Mutating a nanobody against a nucleoside phosphorylase

The surface this nanobody covers is a patch of strands and loops, with several aromatic side chains, an aspartate and an exposed strand edge. It belongs to the pyrimidine/purine nucleoside phosphorylase of Colwellia psychrerythraea. All structures and binding outcomes here are computer predictions, not measurements.

Target sequence: MSEFKEVTVTKAASVYFDGKVTSRKVTFNDGSFKTLGIMMPGEYKFGTNEEELMEITAGECEILLAGATEWQNISDGQSFGVPANSSFEVRAKTLIDYCCTYIS

Starting nanobody: EVQLVESGGGLVQPGGSLRLSCAASGGTVSSNEMGWFRQAPGKEREFVAAIVLDLEMMAYADSVKGRFTISADNSKNTAYLQMNSLKPEDTAVYYCAKRRELLGYDWGQGTLVTVSS

Numbering is sequential along each chain, not by an antibody scheme. At the start, binder Glu33 in CDR1 and Ala50, Val52, Met57 and Ala59 in CDR2 surround target Phe17. Binder Glu56 and Met58 form backbone-to-backbone hydrogen bonds with target Gly47 and Lys45. In CDR3, Arg99 makes a salt bridge with target Asp18, and Leu102 rests against target Val15.

Trial 1. The model says Leu55 to Lys strengthens the interface with the target. Both versions of this CDR2 residue lie against target Tyr16. Lysine may keep that contact through its hydrocarbon stem while offering solvent a charged tip, though the contacts show no clear cause. This variant becomes the current lead.

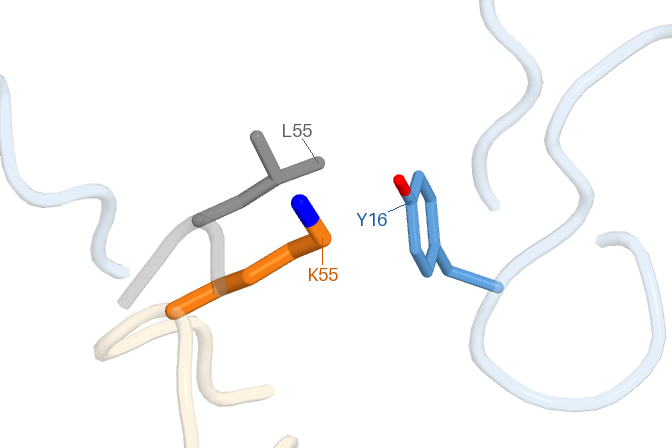
Leu55 to Lys beside target Tyr16, with the old side chain gray, the new one orange and the target's residues blue. In every panel, a dashed line is a polar contact in that particular model; the discussion ignores those that don't recur across predictions.

Trial 2. With Glu33 to Ile, Ala50 to Thr and Met58 to Val, engagement with the target likely fades sharply. The variant cannot be placed reliably. Isoleucine cannot reproduce the glutamate side chain's hydrogen bond to the backbone of target Phe17, and threonine may crowd that ring, but the mutations are not tested separately.

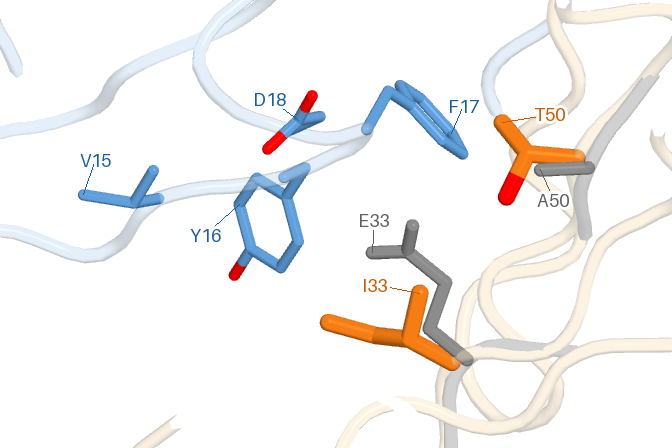
Glu33 to Ile and Ala50 to Thr, laid onto the earlier pose near target Val15 through Asp18.

Trial 3. Carrying Met58 to Ile, the binder forms an interaction predicted to be weaker than that of the current lead. Either residue bonds to the backbone of target Lys45 and packs against it, so the contacts do not explain the loss.

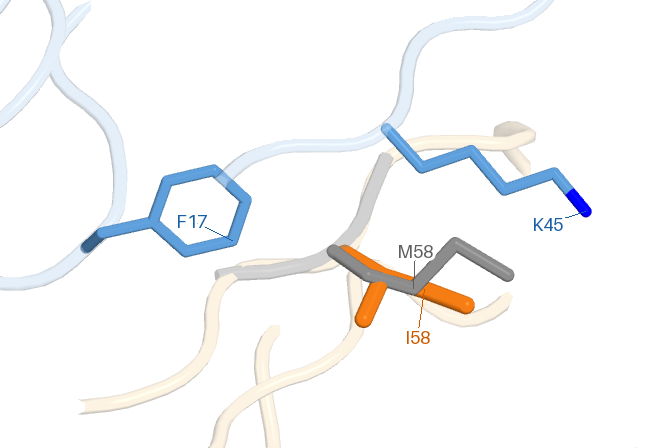
Met58 to Ile with target Phe17 and Lys45.

Trial 4. Lys55 to Ile with Glu56 to Tyr: a worse predicted binder. In the lead, these CDR2 residues meet target Tyr16 and Gly47, while the variant has no dependable pose. Replacing two charged side chains with more hydrophobic ones may disturb the backbone pairing.

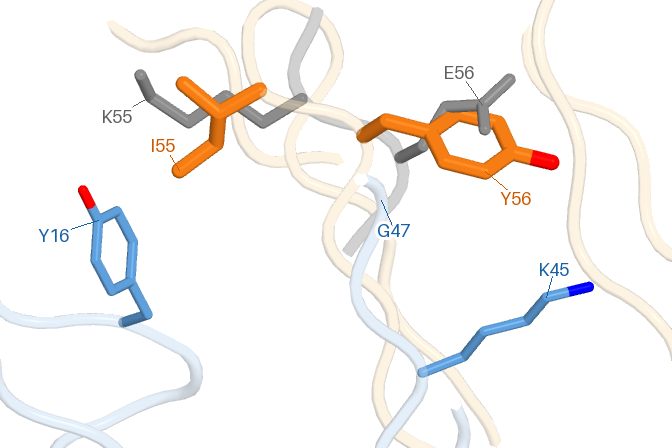
Lys55 to Ile and Glu56 to Tyr near target Tyr16, Lys45 and Gly47.

Trial 5. The model says Lys55 to Ser, Glu56 to Ile and Tyr105 to Phe greatly weaken the interface. The binder's placement becomes uncertain. The same CDR2 pair changes, and CDR3 loses a hydroxyl from a residue that grazed target Asp18, so either region could be responsible.

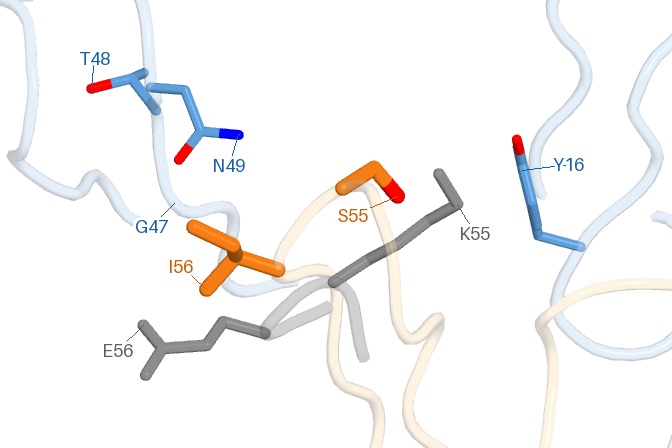
Lys55 to Ser and Glu56 to Ile near target Tyr16, Gly47, Thr48 and Asn49.

Trial 6. With Met58 to Ile and Leu102 to Tyr, engagement with the target likely intensifies. Binder Ile58 retains the contacts with target Lys45. Binder Leu102 has no steady contact in the lead, whereas the longer tyrosine brushes target Ala12 and Ala13. In the binder's framework, Phe37 now meets target Asp18 and Phe47 meets target Phe17 and Lys20, although binder Arg99 loses its salt bridge.

Because Ile58 alone is unfavorable in trial 3, the gain points to Tyr102, perhaps through a shift in how the whole nanobody sits. Both mutations enter the current lead.

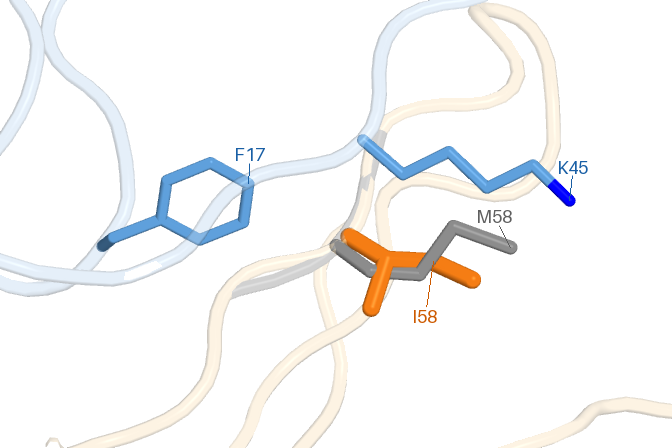
Met58 to Ile beside target Phe17 and Lys45.

Trial 7. Carrying Glu101 to Arg, Leu103 to Ile and Gly104 to Leu, the binder forms an interaction predicted to be stronger than that of the current lead. Within CDR3, residue 103 moves its packing from target Val15 to Asp18, and binder Tyr102 settles against Val15. Positions 101 and 104 make no lasting contact before or after. Binder Ile58 and Lys65 stop packing against target Lys45 and Glu43, respectively. A reshaped CDR3 may explain the gain, with no single mutation credited. All three carry forward.

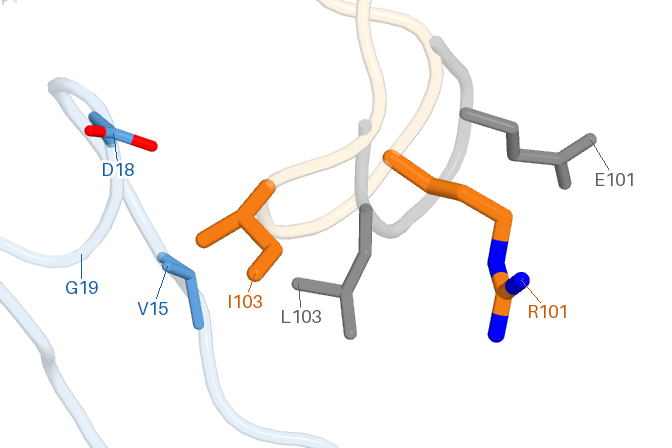
Leu103 to Ile and Glu101 to Arg with target Val15, Asp18 and Gly19.

Trial 8. Val29 to Ser: essentially no change in predicted binding. Neither side chain at this CDR1 position holds a contact with the target, which probably explains the tolerance. The lead keeps valine.

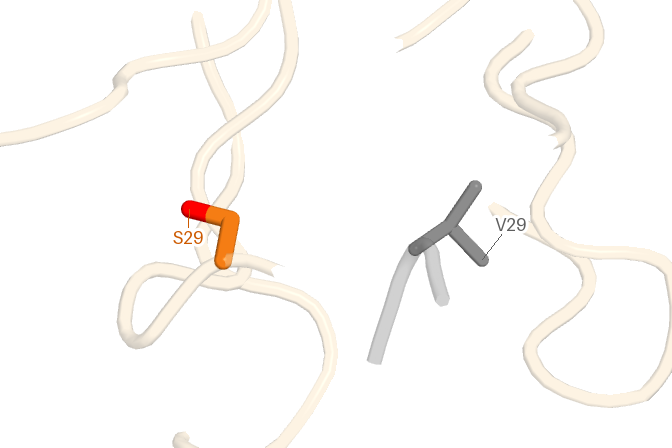
Val29 to Ser, with the old binder laid onto the new pose and no target residue close enough to draw.

Trial 9. The model says Ala59 to Trp severely weakens the interface. The alanine methyl fits against target Phe17 and Tyr44, and with tryptophan no credible pose emerges. An indole is probably far too large for that space and may push the paired strands apart.

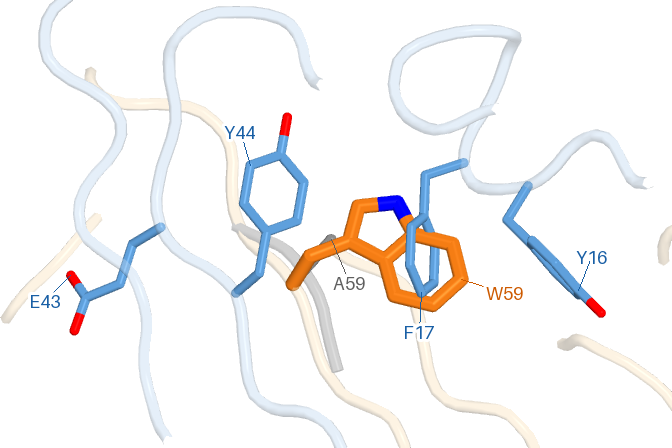
Ala59 to Trp, laid onto the earlier pose among target Tyr16, Phe17, Glu43 and Tyr44.

Trial 10. With Lys55 to Phe and Tyr102 to Ser, engagement likely fades steeply. The lead's Lys55 only skims target Tyr16 and Gly47, while its Tyr102 covers target Val15. Losing that ring is a plausible cost, but the new pose is uncertain and the phenylalanine may also contribute.

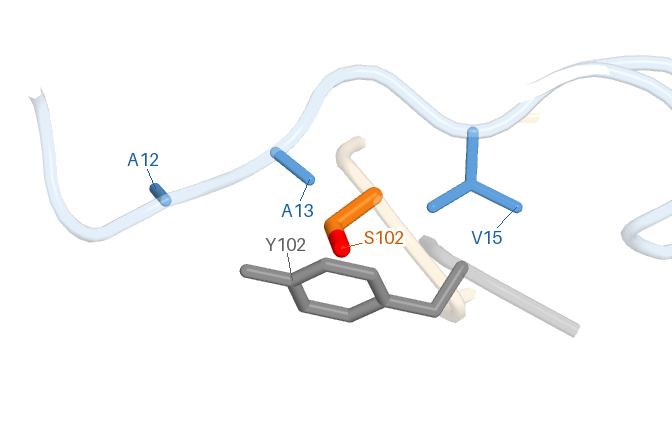
Tyr102 to Ser near target Ala12, Ala13 and Val15.

Trial 11. Carrying Glu56 to Ser, Met57 to Tyr and Ile58 to Gln, the binder forms an interaction expected to be far weaker than that of the current lead. No reliable arrangement is found. In the lead, residues 56 and 58 pair with the target strand, and Met57 nestles among target Tyr16, Phe17 and Phe46. A rigid ring may fit there less readily than flexible methionine.

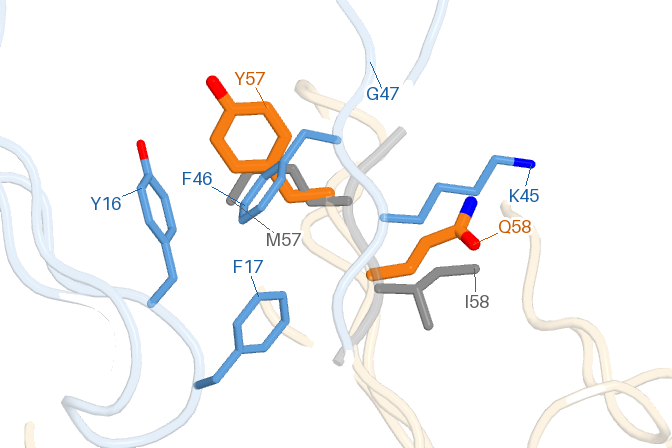
Met57 to Tyr and Ile58 to Gln with target Tyr16, Phe17 and Lys45 through Gly47.

Trial 12. Ala50 to Pro: a much worse predicted binder. Alanine sits against target Phe17, while the proline variant has no settled placement. Proline lacks an amide hydrogen and restricts the backbone, so it may distort the binder strand supporting this contact.

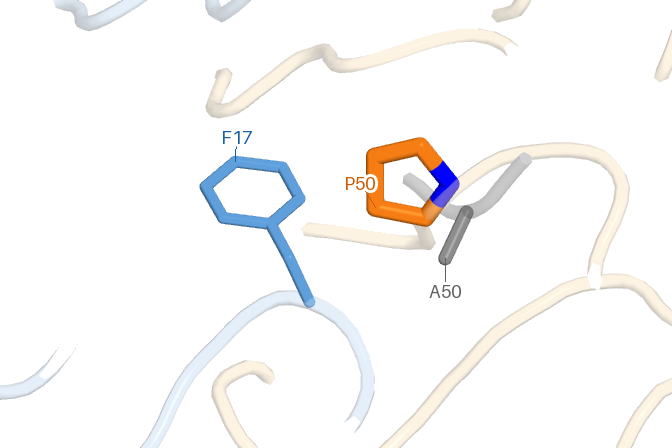
Ala50 to Pro beside target Phe17.

Trial 13. The model says Tyr102 to Trp, Ile103 to Phe and Tyr105 to Glu greatly weaken the interface. The lead's Tyr102 contacts target Val15, and its Ile103 and Tyr105 press against target Asp18, with Tyr105 also bonding to that residue's backbone. The new contacts are uncertain. Larger rings may crowd the loop, and glutamate may repel the aspartate.

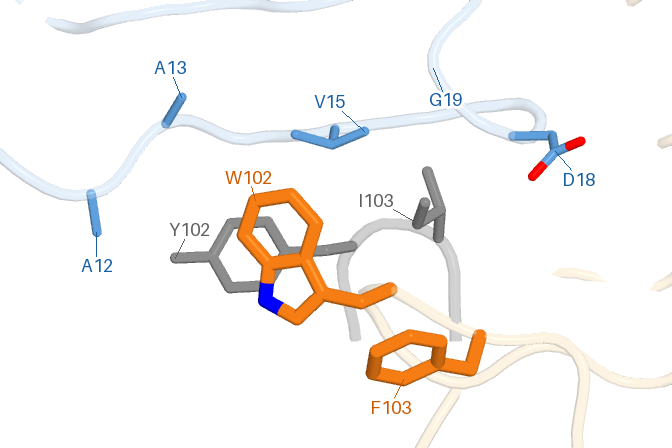
Tyr102 to Trp and Ile103 to Phe near target Ala12, Ala13, Val15 and Asp18.

Trial 14. With Glu33 to Thr, Ala59 to Leu and Tyr102 to Arg, engagement likely falls a long way. The model cannot seat this variant with confidence. Threonine may not reach the backbone of target Phe17, leucine may overfill the space by target Tyr44, and arginine replaces the ring on target Val15. Crowding at binder position 59 would agree with trial 9.

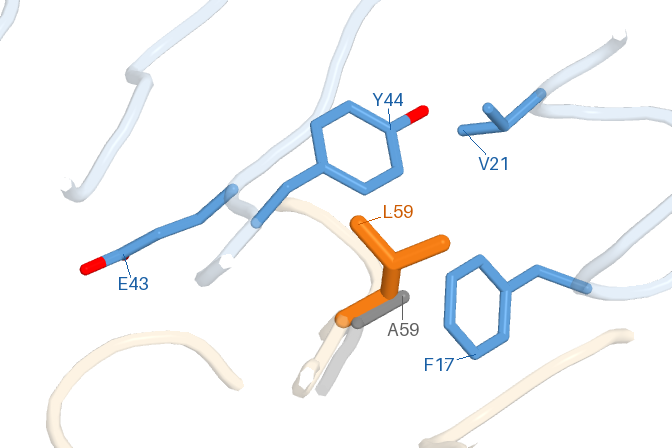
Ala59 to Leu, laid onto the earlier pose near target Phe17, Val21, Glu43 and Tyr44.

Trial 15. Carrying Glu56 to Gln, Ile58 to Val and Arg99 to Met, the binder forms a modelled interaction far weaker than that of the current lead. The backbone bonds to target Gly47 and Lys45 survive, and valine adds packing against Lys45. However, methionine only grazes target Val15, where arginine bonded to the backbone, and binder Tyr60 loses its backbone bond to target Glu43. The shortened strand pairing may contribute to the drop.

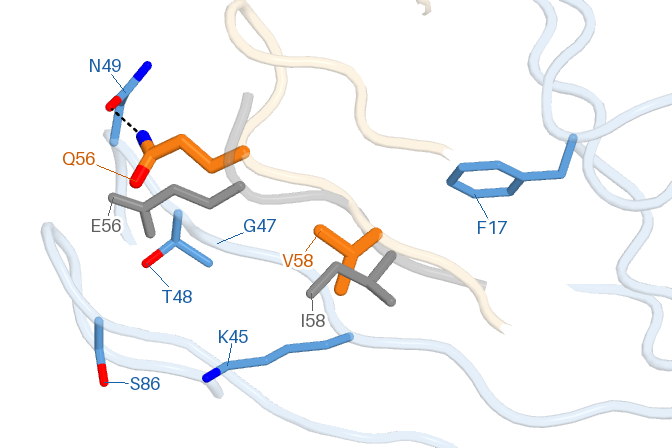
Glu56 to Gln and Ile58 to Val with target Phe17, Lys45, Gly47 and Ser86.

Trial 16. Val52 to Ala, Met57 to Arg and Ile58 to Arg: a far worse binder by prediction. No trustworthy pose results. Binder Val52 only lightly touched target Tyr16 and Phe17, so the arginines look more suspect. One would bring charge into methionine's aromatic pocket, and the other would sit beside positively charged target Lys45.

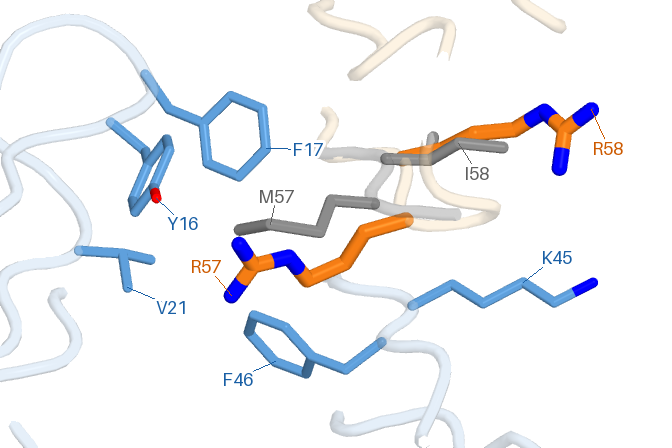
Met57 to Arg and Ile58 to Arg, laid onto the earlier pose by target Tyr16, Phe17, Lys45 and Phe46.

Trial 17. The model says Ala50 to Pro, Glu56 to Leu and Ala59 to Gly drastically weaken the interface. The binding geometry is unresolved. Proline alone is very damaging in trial 12 and could suffice here. That obscures any cost of placing leucine by target Gly47 or removing the methyl against target Phe17 and Tyr44.

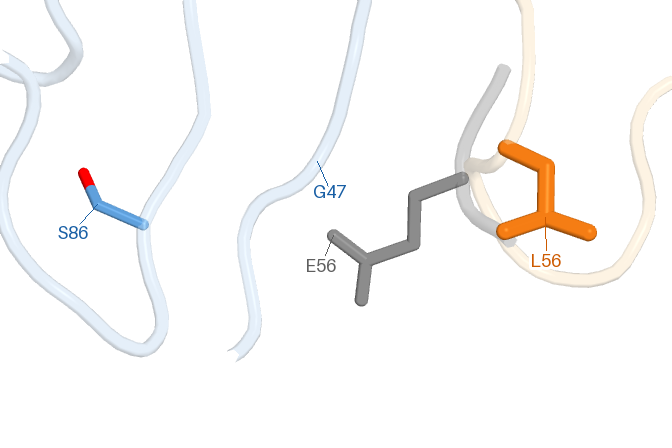
Glu56 to Leu, laid onto the earlier pose near target Gly47 and Ser86.

Trial 18. With Asn32 to Ser and Arg99 to Asn, engagement likely remains about steady. Binder position 32 has no consistent contact either way, and position 99 gives up its hydrogen bond to target Val15. That bond therefore seems dispensable, and its loss alone is unlikely to explain trial 15. The lead is unchanged.

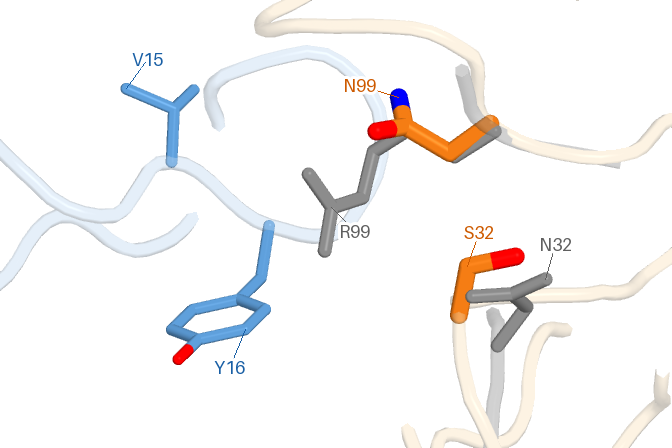
Arg99 to Asn and Asn32 to Ser with target Val15 and Tyr16.

The best design overall comes from trial 7 and carries Leu55 to Lys, Met58 to Ile, Glu101 to Arg, Leu102 to Tyr, Leu103 to Ile and Gly104 to Leu. It is predicted to bind far better than the starting nanobody, with a confidently modelled interface.

Final sequence: EVQLVESGGGLVQPGGSLRLSCAASGGTVSSNEMGWFRQAPGKEREFVAAIVLDKEMIAYADSVKGRFTISADNSKNTAYLQMNSLKPEDTAVYYCAKRRRYILYDWGQGTLVTVSS

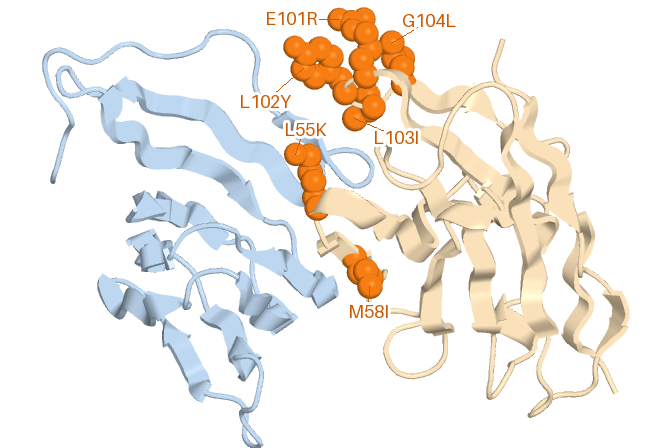
The final complex, with the target pale blue, the binder pale orange and side chains that differ from the start as orange spheres.

The predictions favor a binder that encloses target Phe17 and pairs with the neighboring strand. On the binder, this means small alanines at 50 and 59, flexible hydrophobic Met57, aromatic Phe47 and a hydrogen bond from Glu33. The backbones of binder residues 56, 58 and 60 pair with target Gly47, Lys45 and Glu43. Lysine is favored over leucine at binder position 55. Glutamate is the safer choice at 56, although it is only ever replaced alongside other mutations.

In CDR3, the predictions favor Tyr102 against target Val15, with Ile103 and Tyr105 joining framework Phe37 around target Asp18. Binder positions 29, 32 and 99 tolerate the small polar replacements tried. The clearest things to avoid in the binder are bulk at 59 and proline at 50. Combined mutations also argue, less directly, against a ring or charge at 57, an acid at 105, and giving up Glu33 or Tyr102.